User: What is the target?

Reply: It is an archaeal LysR family transcriptional regulator, possibly just one domain of it.

User: I have its sequence and a nanobody to start from.

Target: MKLKPKFKLWLEMDGKPIIGEGKADLLMEIYETGSLSAAARNLNISYRHAHEMVSELNERCGMEIIATEVGGASGGGTRLTKKGRKLVESYLAMKDGLENWLESQTI

Starting nanobody: QVQLVESGGGLVQSGDSLRLSCTASGRIGDILSMGWYRQAPGKRRELVADIFFRSRARYADSVKGRFTISRDNTKDTVYLQMNSLKPEDTAVYYCNAEVSDDDEEYWGKGTQVTVSS

Backbone model:
């Protein structure tokens, strides 16, 4: 019998959860698509739920992690701010380090 | 404190290929992302491609399918393979890097790419 260990990772600030796998996935989809609605579709969540996640993230960080740009003829967009890129990069780097360590383990 | 050195620019004809490279030095090991921006005369600097942590890349719509960004995992070097070049790709191409422990963006001096018809 060969068991593979797993983990859940989230980052906190002042005792409050800031970002876990769900929010990290959303931020990466926003980075790649430039659209909250496209990101929500790609993750199979409602637009309302994605919007709540973004709003909560900005509020708990006390800064803009995600920004909306007013659009012209092609409509507006959604992007990660520089702080947002740093946040998700920190999360993914930690997750990758843990995954690599776990791959060397056997139960 | 990070220095970025670009190479690979030049004058080519429409349909040709070029490969740009950019090597970071100084604060090796803490670079979280690297990428390429370009600026044509009279235009704003625009993203061409970047690598967001090792395995994730994004591209401007105008270069998707023609350009490929890659990173050497053992070096602080990023490459931009530019295929099927068009006159509209003519610009100065700038390497960009972000590091984890400051708020500064680091930029190379730029390399000229000129595509004649």
């Amino acid at each position: 019998m060969k068991l593979k260990p797993k983990f859940k990772l989230w980052l906190e600030m002042d005792g409050k959860p800031i970002i876990g796998e769900g929010k990290a996935d959303l931020l990466m989809e926003i980075y790649e698509t430039g659209s909250l609605s496209a990101a929500a579709r790609n993750l199979n969540i409602s637009y309302r739920h994605a919007h709540e996640m973004v709003s909560e993230l900005n509020e708990r960080c006390g800064m803009e992690i995600i920004a909306t740009e007013v659009g012209g003829a092609s409509g507006g967009g959604t992007r990660l701010t520089k702080k947002g890129r740093k946040l998700v990069e920190s999360y993914l780097a930690m997750k990758d380090g843990l995954e690599n360590w776990l791959e060397s383990q056997t139960i | 404190q990070v220095q970025l050195v670009e190479s690979g620019g030049g004058l080519v004809q429409s349909g040709d290929s070029l490969r740009l490279s950019c090597t970071a030095s100084g604060r090796i090991g803490d670079i979280l992302s690297m990428g390429w921006y370009r600026q044509a005369p009279g235009k704003r600097r625009e993203l061409v491609a970047d690598i967001f942590f090792r395995s994730r890349a994004r591209y401007a719509d105008s270069v998707k399918g023609r350009f490929t960004i890659s990173r050497d995992n053992t070096k602080d070097t990023v490459y931009l393979q530019m295929n099927s070049l068009k006159p509209e790709d003519t610009a100065v191409y700038y390497c960009n890097a972000e590091v984890s422990d400051d708020d500064e963006e680091y930029w190379g001096k730029g390399t000229q790419v000129t595509v004649s018809s």

Where is the site?

Reply: It comprises the target's helical residues Met28, Tyr31, Glu32, Lys82, Arg85, Lys86, Val88, Glu89 and Leu92, plus Leu80 on a strand. Numbering is sequential along each chain, with no antibody scheme. All structures and outcomes here are computed, and none has experimental support.

User: The first trial is F52Y+F53M+R56G+E105M, in the nanobody's CDR2 and CDR3. The starting design has no reliable pose, so the old contacts are unknown. Should this variant be considered a downgrade?

Reply: Yes, a predicted downgrade. It finds no reliable pose either, so contacts cannot explain why. The starting design stays.

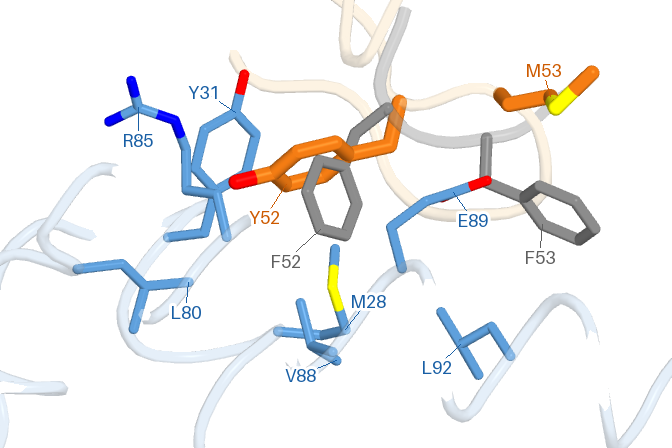
F52Y+F53M near target Tyr31, Arg85 and Glu89, with old side chains gray, new ones orange and target residues blue. In every panel, a dashed line is a polar contact in that particular model; only those that persist from model to model count as bonds in the text.

User: How would you describe the impact of F52L+F53A, at two of those same CDR2 positions?

Reply: Positive, most likely, and this becomes the best design so far. A pose emerges, with Leu52 against target Tyr31, Arg85 and Glu89, and Ala53 grazing Glu89. Removing two bulky rings may let the loop approach the helices, though neither replacement is tested alone.

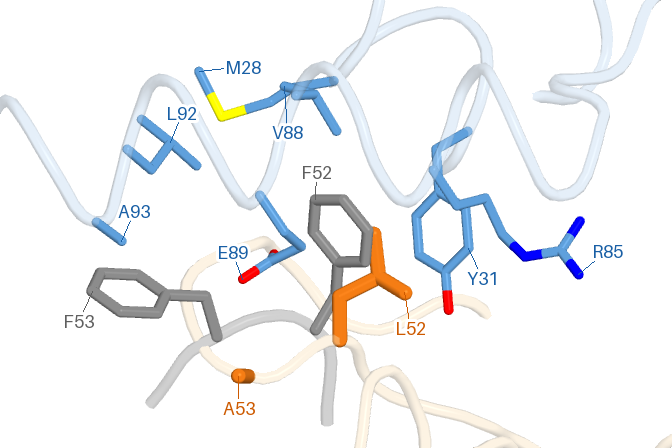
F52L+F53A near target Tyr31, Arg85 and Glu89.

User: In CDR1, Ser33 has no steady contact, while CDR2's Arg56 forms salt bridges with target Glu29 and Glu32. What happens to binding with S33T+R56V?

Reply: It likely goes up, and both are kept. Val56 lies against target Met28, Tyr31 and Glu32, while Thr33 brushes Tyr31 and Arg85. Target Glu89 trades hydrogen bonds with binder Ser55 for one with the Ala53 backbone. Compact hydrophobic packing may be worth more here than exposed salt bridges, but Thr33 could also contribute.

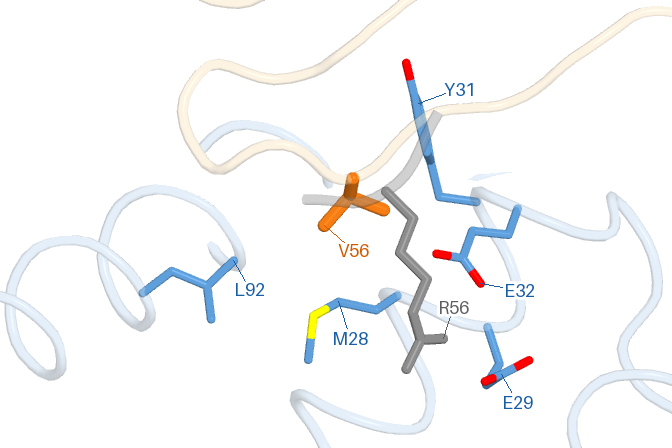
R56V near target Met28, Glu29, Tyr31 and Glu32.

User: Ser100 in CDR3 makes a backbone hydrogen bond to target Lys82. Is S100K a downgrade from the best design so far?

Reply: No, a predicted upgrade, and it carries forward. Lys100 rests against target Glu89 and forms a salt bridge, so its reach and positive charge probably explain the gain. CDR2 also resettles, losing backbone hydrogen bonds to Glu89 while Leu52 reaches target Val88 and Arg58 hydrogen-bonds to target Tyr31.

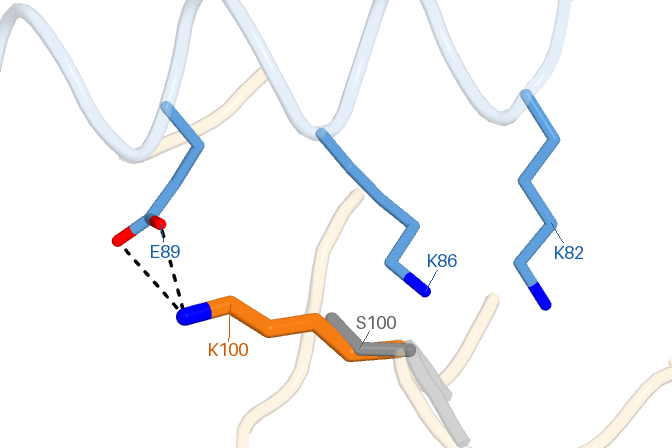
S100K near target Lys82, Lys86 and Glu89.

User: Leu52 now touches target Tyr31, Arg85 and Val88, and Val56 touches target Met28, Tyr31 and Glu32. What is the impact of L52I+V56A?

Reply: Strongly negative, most likely, so the pair is dropped. Ile52 keeps leucine's partners and adds target Glu89, but Ala56 retains only Met28, and binder Arg58 loses its hydrogen bond to Tyr31. Thinner coverage of Tyr31 is a plausible cause, though isoleucine's different branching may matter too.

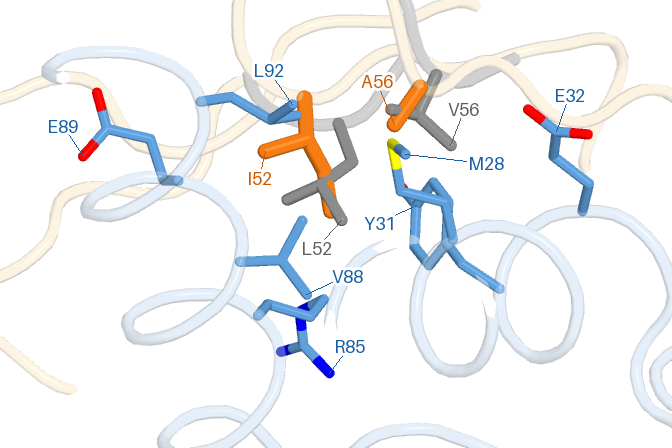
L52I+V56A near target Met28, Tyr31, Glu32 and Val88.

User: What happens with L52Q+R54H+D102S+D103Y? Leu52 sits as before and Arg54 has no steady partner. In CDR3, Asp102 makes a backbone hydrogen bond to target Lys82, which Asp103 grazes.

Reply: Binding likely falls sharply, and nothing is kept. No reliable pose remains. Polar glutamine may suit leucine's largely hydrophobic surroundings poorly, but four simultaneous replacements obscure the cause.

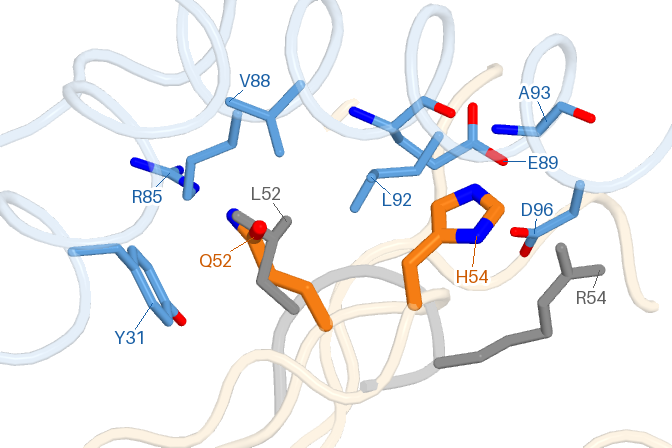
L52Q+R54H, laid onto the earlier design's pose, near target Tyr31, Arg85, Val88 and Glu89.

User: Leu32 in CDR1 lies against target Lys82, Arg85, Lys86 and Glu89, with Leu52 nearby on Arg85. Is L32E+L52I a downgrade?

Reply: Yes, a large predicted downgrade, with no dependable pose, and it is discarded. Glutamate might seem suited to those basic neighbors, but leucine probably fits against the hydrocarbon stems of their side chains, where a charge is costly to bury. Ile52 may share the blame.

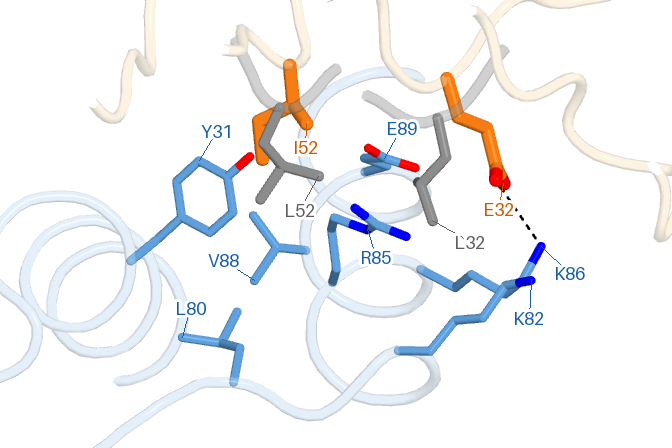
L32E+L52I near target Tyr31, Lys82, Arg85, Lys86 and Glu89.

User: How would you describe M34I+S55V+A57T+D102E? Met34 has no steady contact, Ser55 grazes target Leu92, Ala57 grazes target Glu32, and Asp102 has its backbone bond to target Lys82.

Reply: Positive, most likely, giving a new best design so far. The replaced positions keep the same contacts, while binder Asp101 gains a salt bridge with target Lys86. The β-branched residues might steady the nanobody's strands, but the contacts single out no replacement.

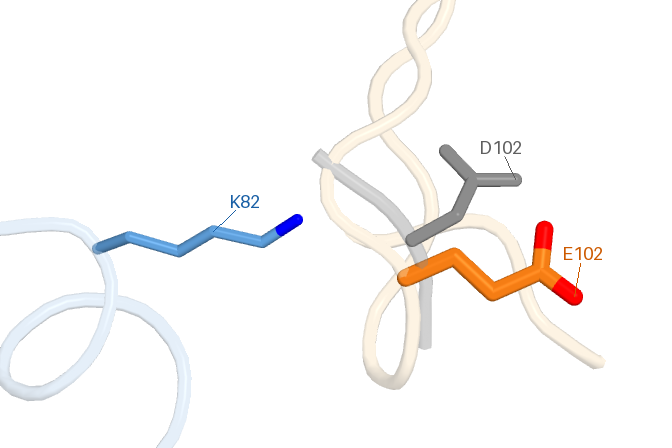
D102E beside target Lys82.

User: Glu98 in CDR3 leans on target Lys82 and forms a salt bridge with target Arg85, while Asp103 grazes Lys82. What happens to binding with E98W+D103Q?

Reply: It likely drops steeply, so neither is adopted. Trp98 and Gln103 still meet Lys82, but the salt bridge disappears, as does binder Val99's backbone hydrogen bond to Lys82. Binder Arg58 also ends up close to the similarly charged Arg85. Removing two acids beside this basic patch probably leaves it poorly balanced.

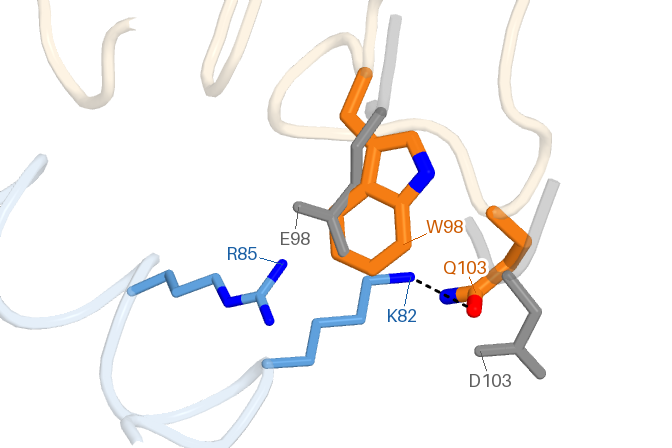
E98W+D103Q near target Lys82 and Arg85.

User: Gly29 in CDR1 has no steady target contact. Should G29S be considered a downgrade?

Reply: No, essentially a lateral move in the predictions. Ser29 makes no steady contact either, which probably explains the indifference. Glycine stays.

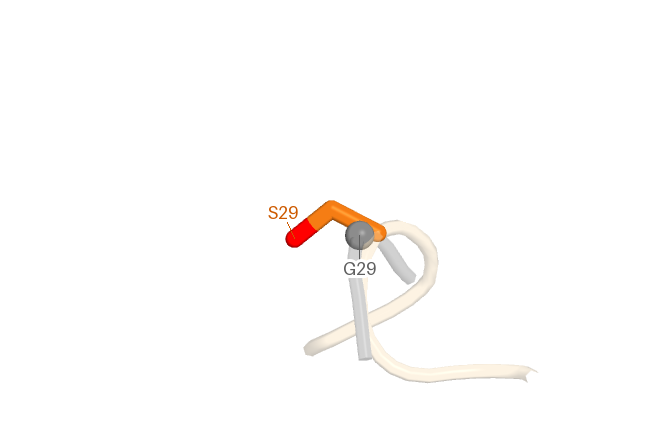
G29S, with no target residue close enough to draw.

User: Val56 covers target Met28, Tyr31 and Glu32, while Arg58, also in CDR2, touches the latter two and hydrogen-bonds to Tyr31. What is the impact of V56R+R58Q?

Reply: Strongly negative, most likely, and both are set aside. Arg56 keeps valine's partners and restores salt bridges with target Glu29 and Glu32. Gln58 still touches Tyr31 but loses the hydrogen bond and the Glu32 contact. The salt bridges apparently cannot offset the cost of these replacements.

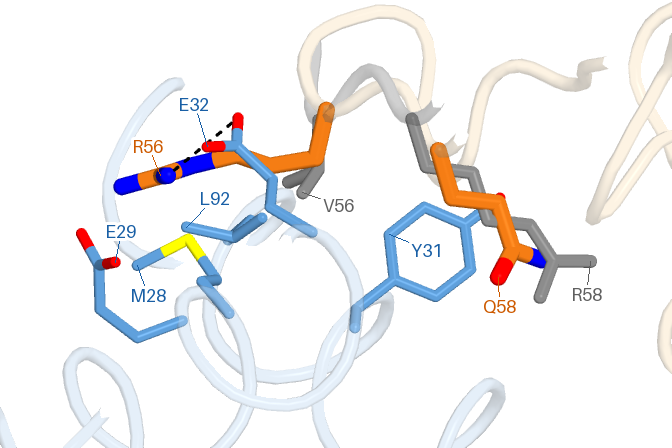
V56R+R58Q near target Met28, Glu29, Tyr31 and Glu32.

User: What happens to binding with R58I alone, replacing that same hydrogen-bonding arginine?

Reply: It likely goes far down, so Arg58 remains. Ile58 still touches target Tyr31 and Glu32 but cannot hydrogen-bond through its side chain. This isolates the position and suggests that packing is insufficient. Arginine's bond to Tyr31, and perhaps its charge near Glu32, seem important, which also fits the glutamine variant.

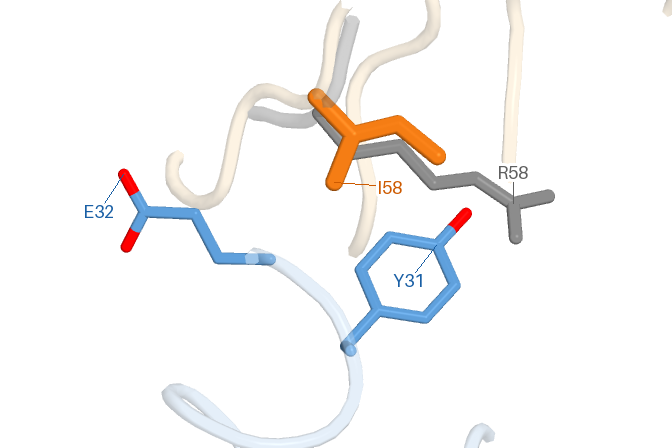
R58I near target Tyr31 and Glu32.

User: Is L52F+A53N+E102M+D103R a downgrade? Leu52 meets target Tyr31, Arg85 and Val88, Ala53 meets target Glu89, and Glu102 and Asp103 adjoin target Lys82.

Reply: Yes, a large predicted downgrade, and it is dropped. Without a reliable pose, the cause is uncertain. Larger side chains could crowd CDR2, while losing two acids and adding arginine could repel Lys82.

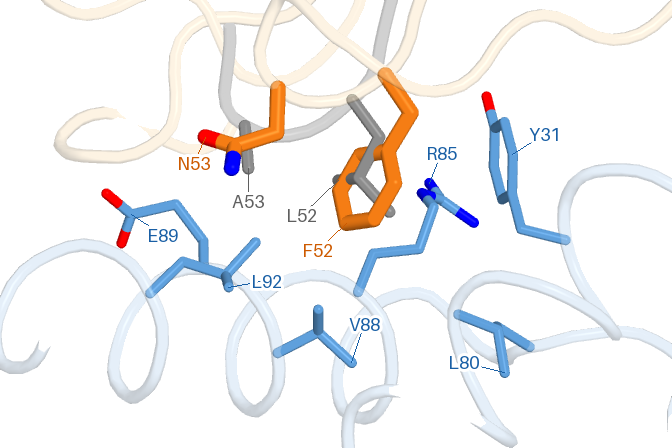
L52F+A53N near target Tyr31, Arg85, Val88 and Glu89.

User: Neither Asp30 in CDR1 nor Glu104 in CDR3 touches the target steadily. How would you describe the impact of D30S+E104D?

Reply: Negligible, most likely, and the best design so far stands. Neither new residue makes steady contact. Binder Asp101 loses its salt bridge with target Lys86, suggesting that this bridge contributes little.

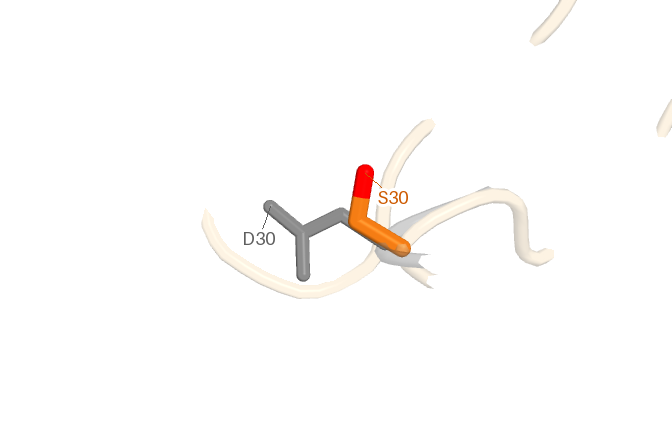
D30S, with no target residue near enough to show.

User: Asp50 in CDR2 touches and hydrogen-bonds to target Tyr31, and Leu32 sits among target Lys82, Arg85, Lys86 and Glu89. What happens with L32F+D50S?

Reply: Binding likely falls a long way, and neither is kept. The pose shifts. Phe32 now meets target Met28, Tyr31, Arg85 and Val88, Ser50 has no steady partner, and Leu52 leaves Arg85 and Val88. Binder Thr33 picks up a hydrogen bond to Tyr31. The bulkier ring, the loss of Asp50's anchor, or both may displace the nanobody.

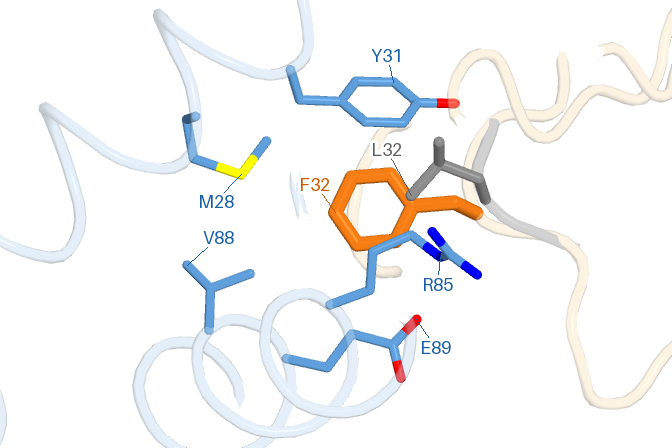
L32F near target Met28, Tyr31, Arg85 and Val88, with the old binder laid onto the new pose.

User: Should L32T+L52F, replacing both leucines that flank target Arg85, be considered a downgrade?

Reply: Yes, a large one in the predictions, so the leucines stay. Phe52 keeps the same partners, but Thr32 reaches only target Glu89. Binder Ala53, Arg58 and Glu98 each lose some packing. Threonine is probably too short to fill leucine's place, although the ring at 52 may also disturb the fit.

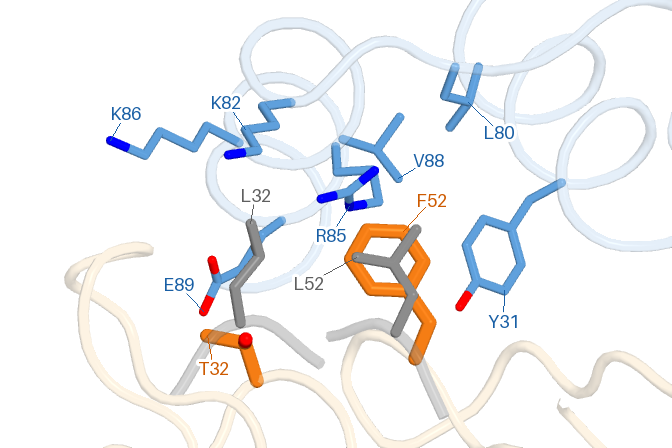
L32T+L52F near target Tyr31, Lys82, Arg85, Lys86 and Glu89.

User: What is the impact of L32E+A53G+V56I+T57G? Leu32 and Ala53 both touch target Glu89, Val56 covers target Met28, Tyr31 and Glu32, and Thr57 grazes Glu32.

Reply: Strongly negative, most likely, and all are discarded. As in the earlier trial containing L32E, no reliable pose forms. That casts suspicion on the glutamate, though two glycines could also loosen CDR2.

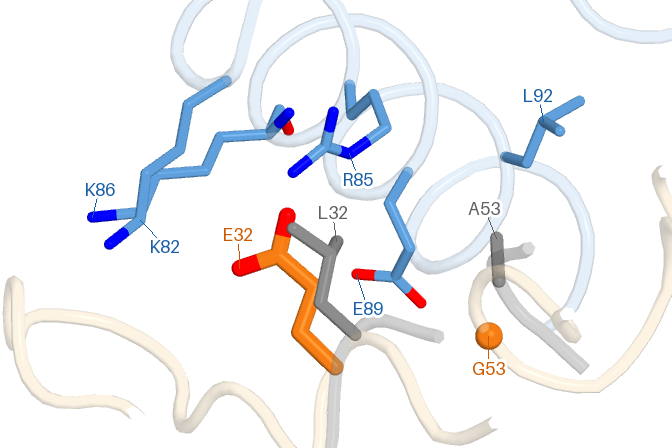
L32E+A53G near target Lys82, Arg85, Lys86 and Glu89.

User: What happens with D30S+A53Y+V56R+E98D? Asp30 has no steady partner, Ala53 and Val56 sit as before, and Glu98 touches target Lys82 and pairs with Arg85.

Reply: Binding likely drops sharply, and none is adopted. Tyr53 reaches target Glu89, Leu92, Ala93 and Asp96, hydrogen-bonding to Asp96 and the backbones of Leu92 and Ala93. Asp98 forms salt bridges with both Lys82 and Arg85. Arg56 loses the Glu32 contact, and binder Asp101 loses its bridge. These contacts do not readily explain so large a decline.

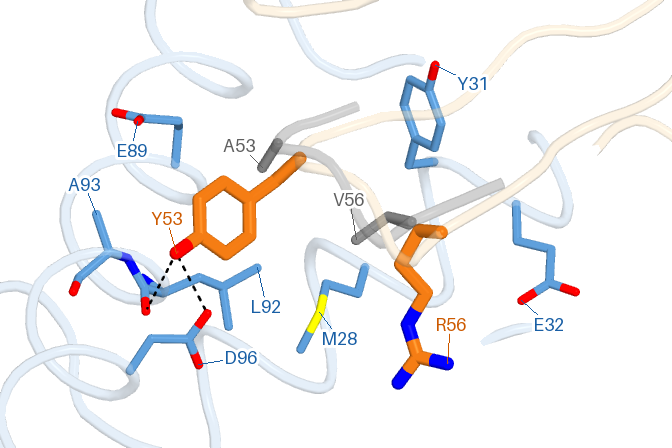
A53Y+V56R near target Met28, Tyr31, Glu89, Leu92 and Asp96.

User: Which design is best overall?

Reply: The one carrying S33T+M34I+F52L+F53A+S55V+R56V+A57T+S100K+D102E. It has a confident modelled interface and is predicted to bind far better than the start.

Final nanobody: QVQLVESGGGLVQSGDSLRLSCTASGRIGDILTIGWYRQAPGKRRELVADILARVVTRYADSVKGRFTISRDNTKDTVYLQMNSLKPEDTAVYYCNAEVKDEDEEYWGKGTQVTVSS

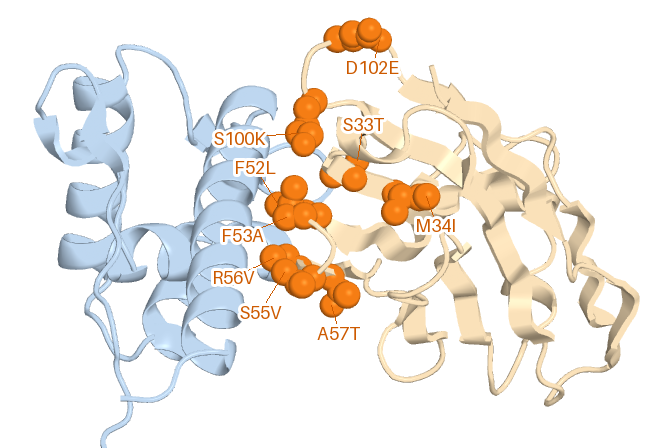
The final complex, with the target pale blue, the binder pale orange and side chains that differ from the start as orange spheres.

User: What does this target want from a binder?

Reply: The predictions favor medium-sized hydrophobic side chains ringed by well-placed polar ones. Binder Leu32 fits along target Lys82, Arg85, Lys86 and Glu89, while Leu52 and Val56 cover the patch formed by target Met28, Tyr31 and Val88. A small residue seems to suit position 53. Binder Asp50 and Arg58 hydrogen-bond to target Tyr31. In CDR3, Glu98 pairs with target Arg85, Lys100 pairs with target Glu89, and the backbone holds target Lys82 and Lys86.

The predictions argue against replacing either leucine, putting arginine at 56, losing Arg58 or stripping acids from CDR3 near target Lys82. Only the preferences for Arg58 and Lys100 rest on single replacements at the interface, so the others are less certain. Binder positions 29, 30 and 104 appear tolerant, and extra contacts alone do not ensure better predicted binding.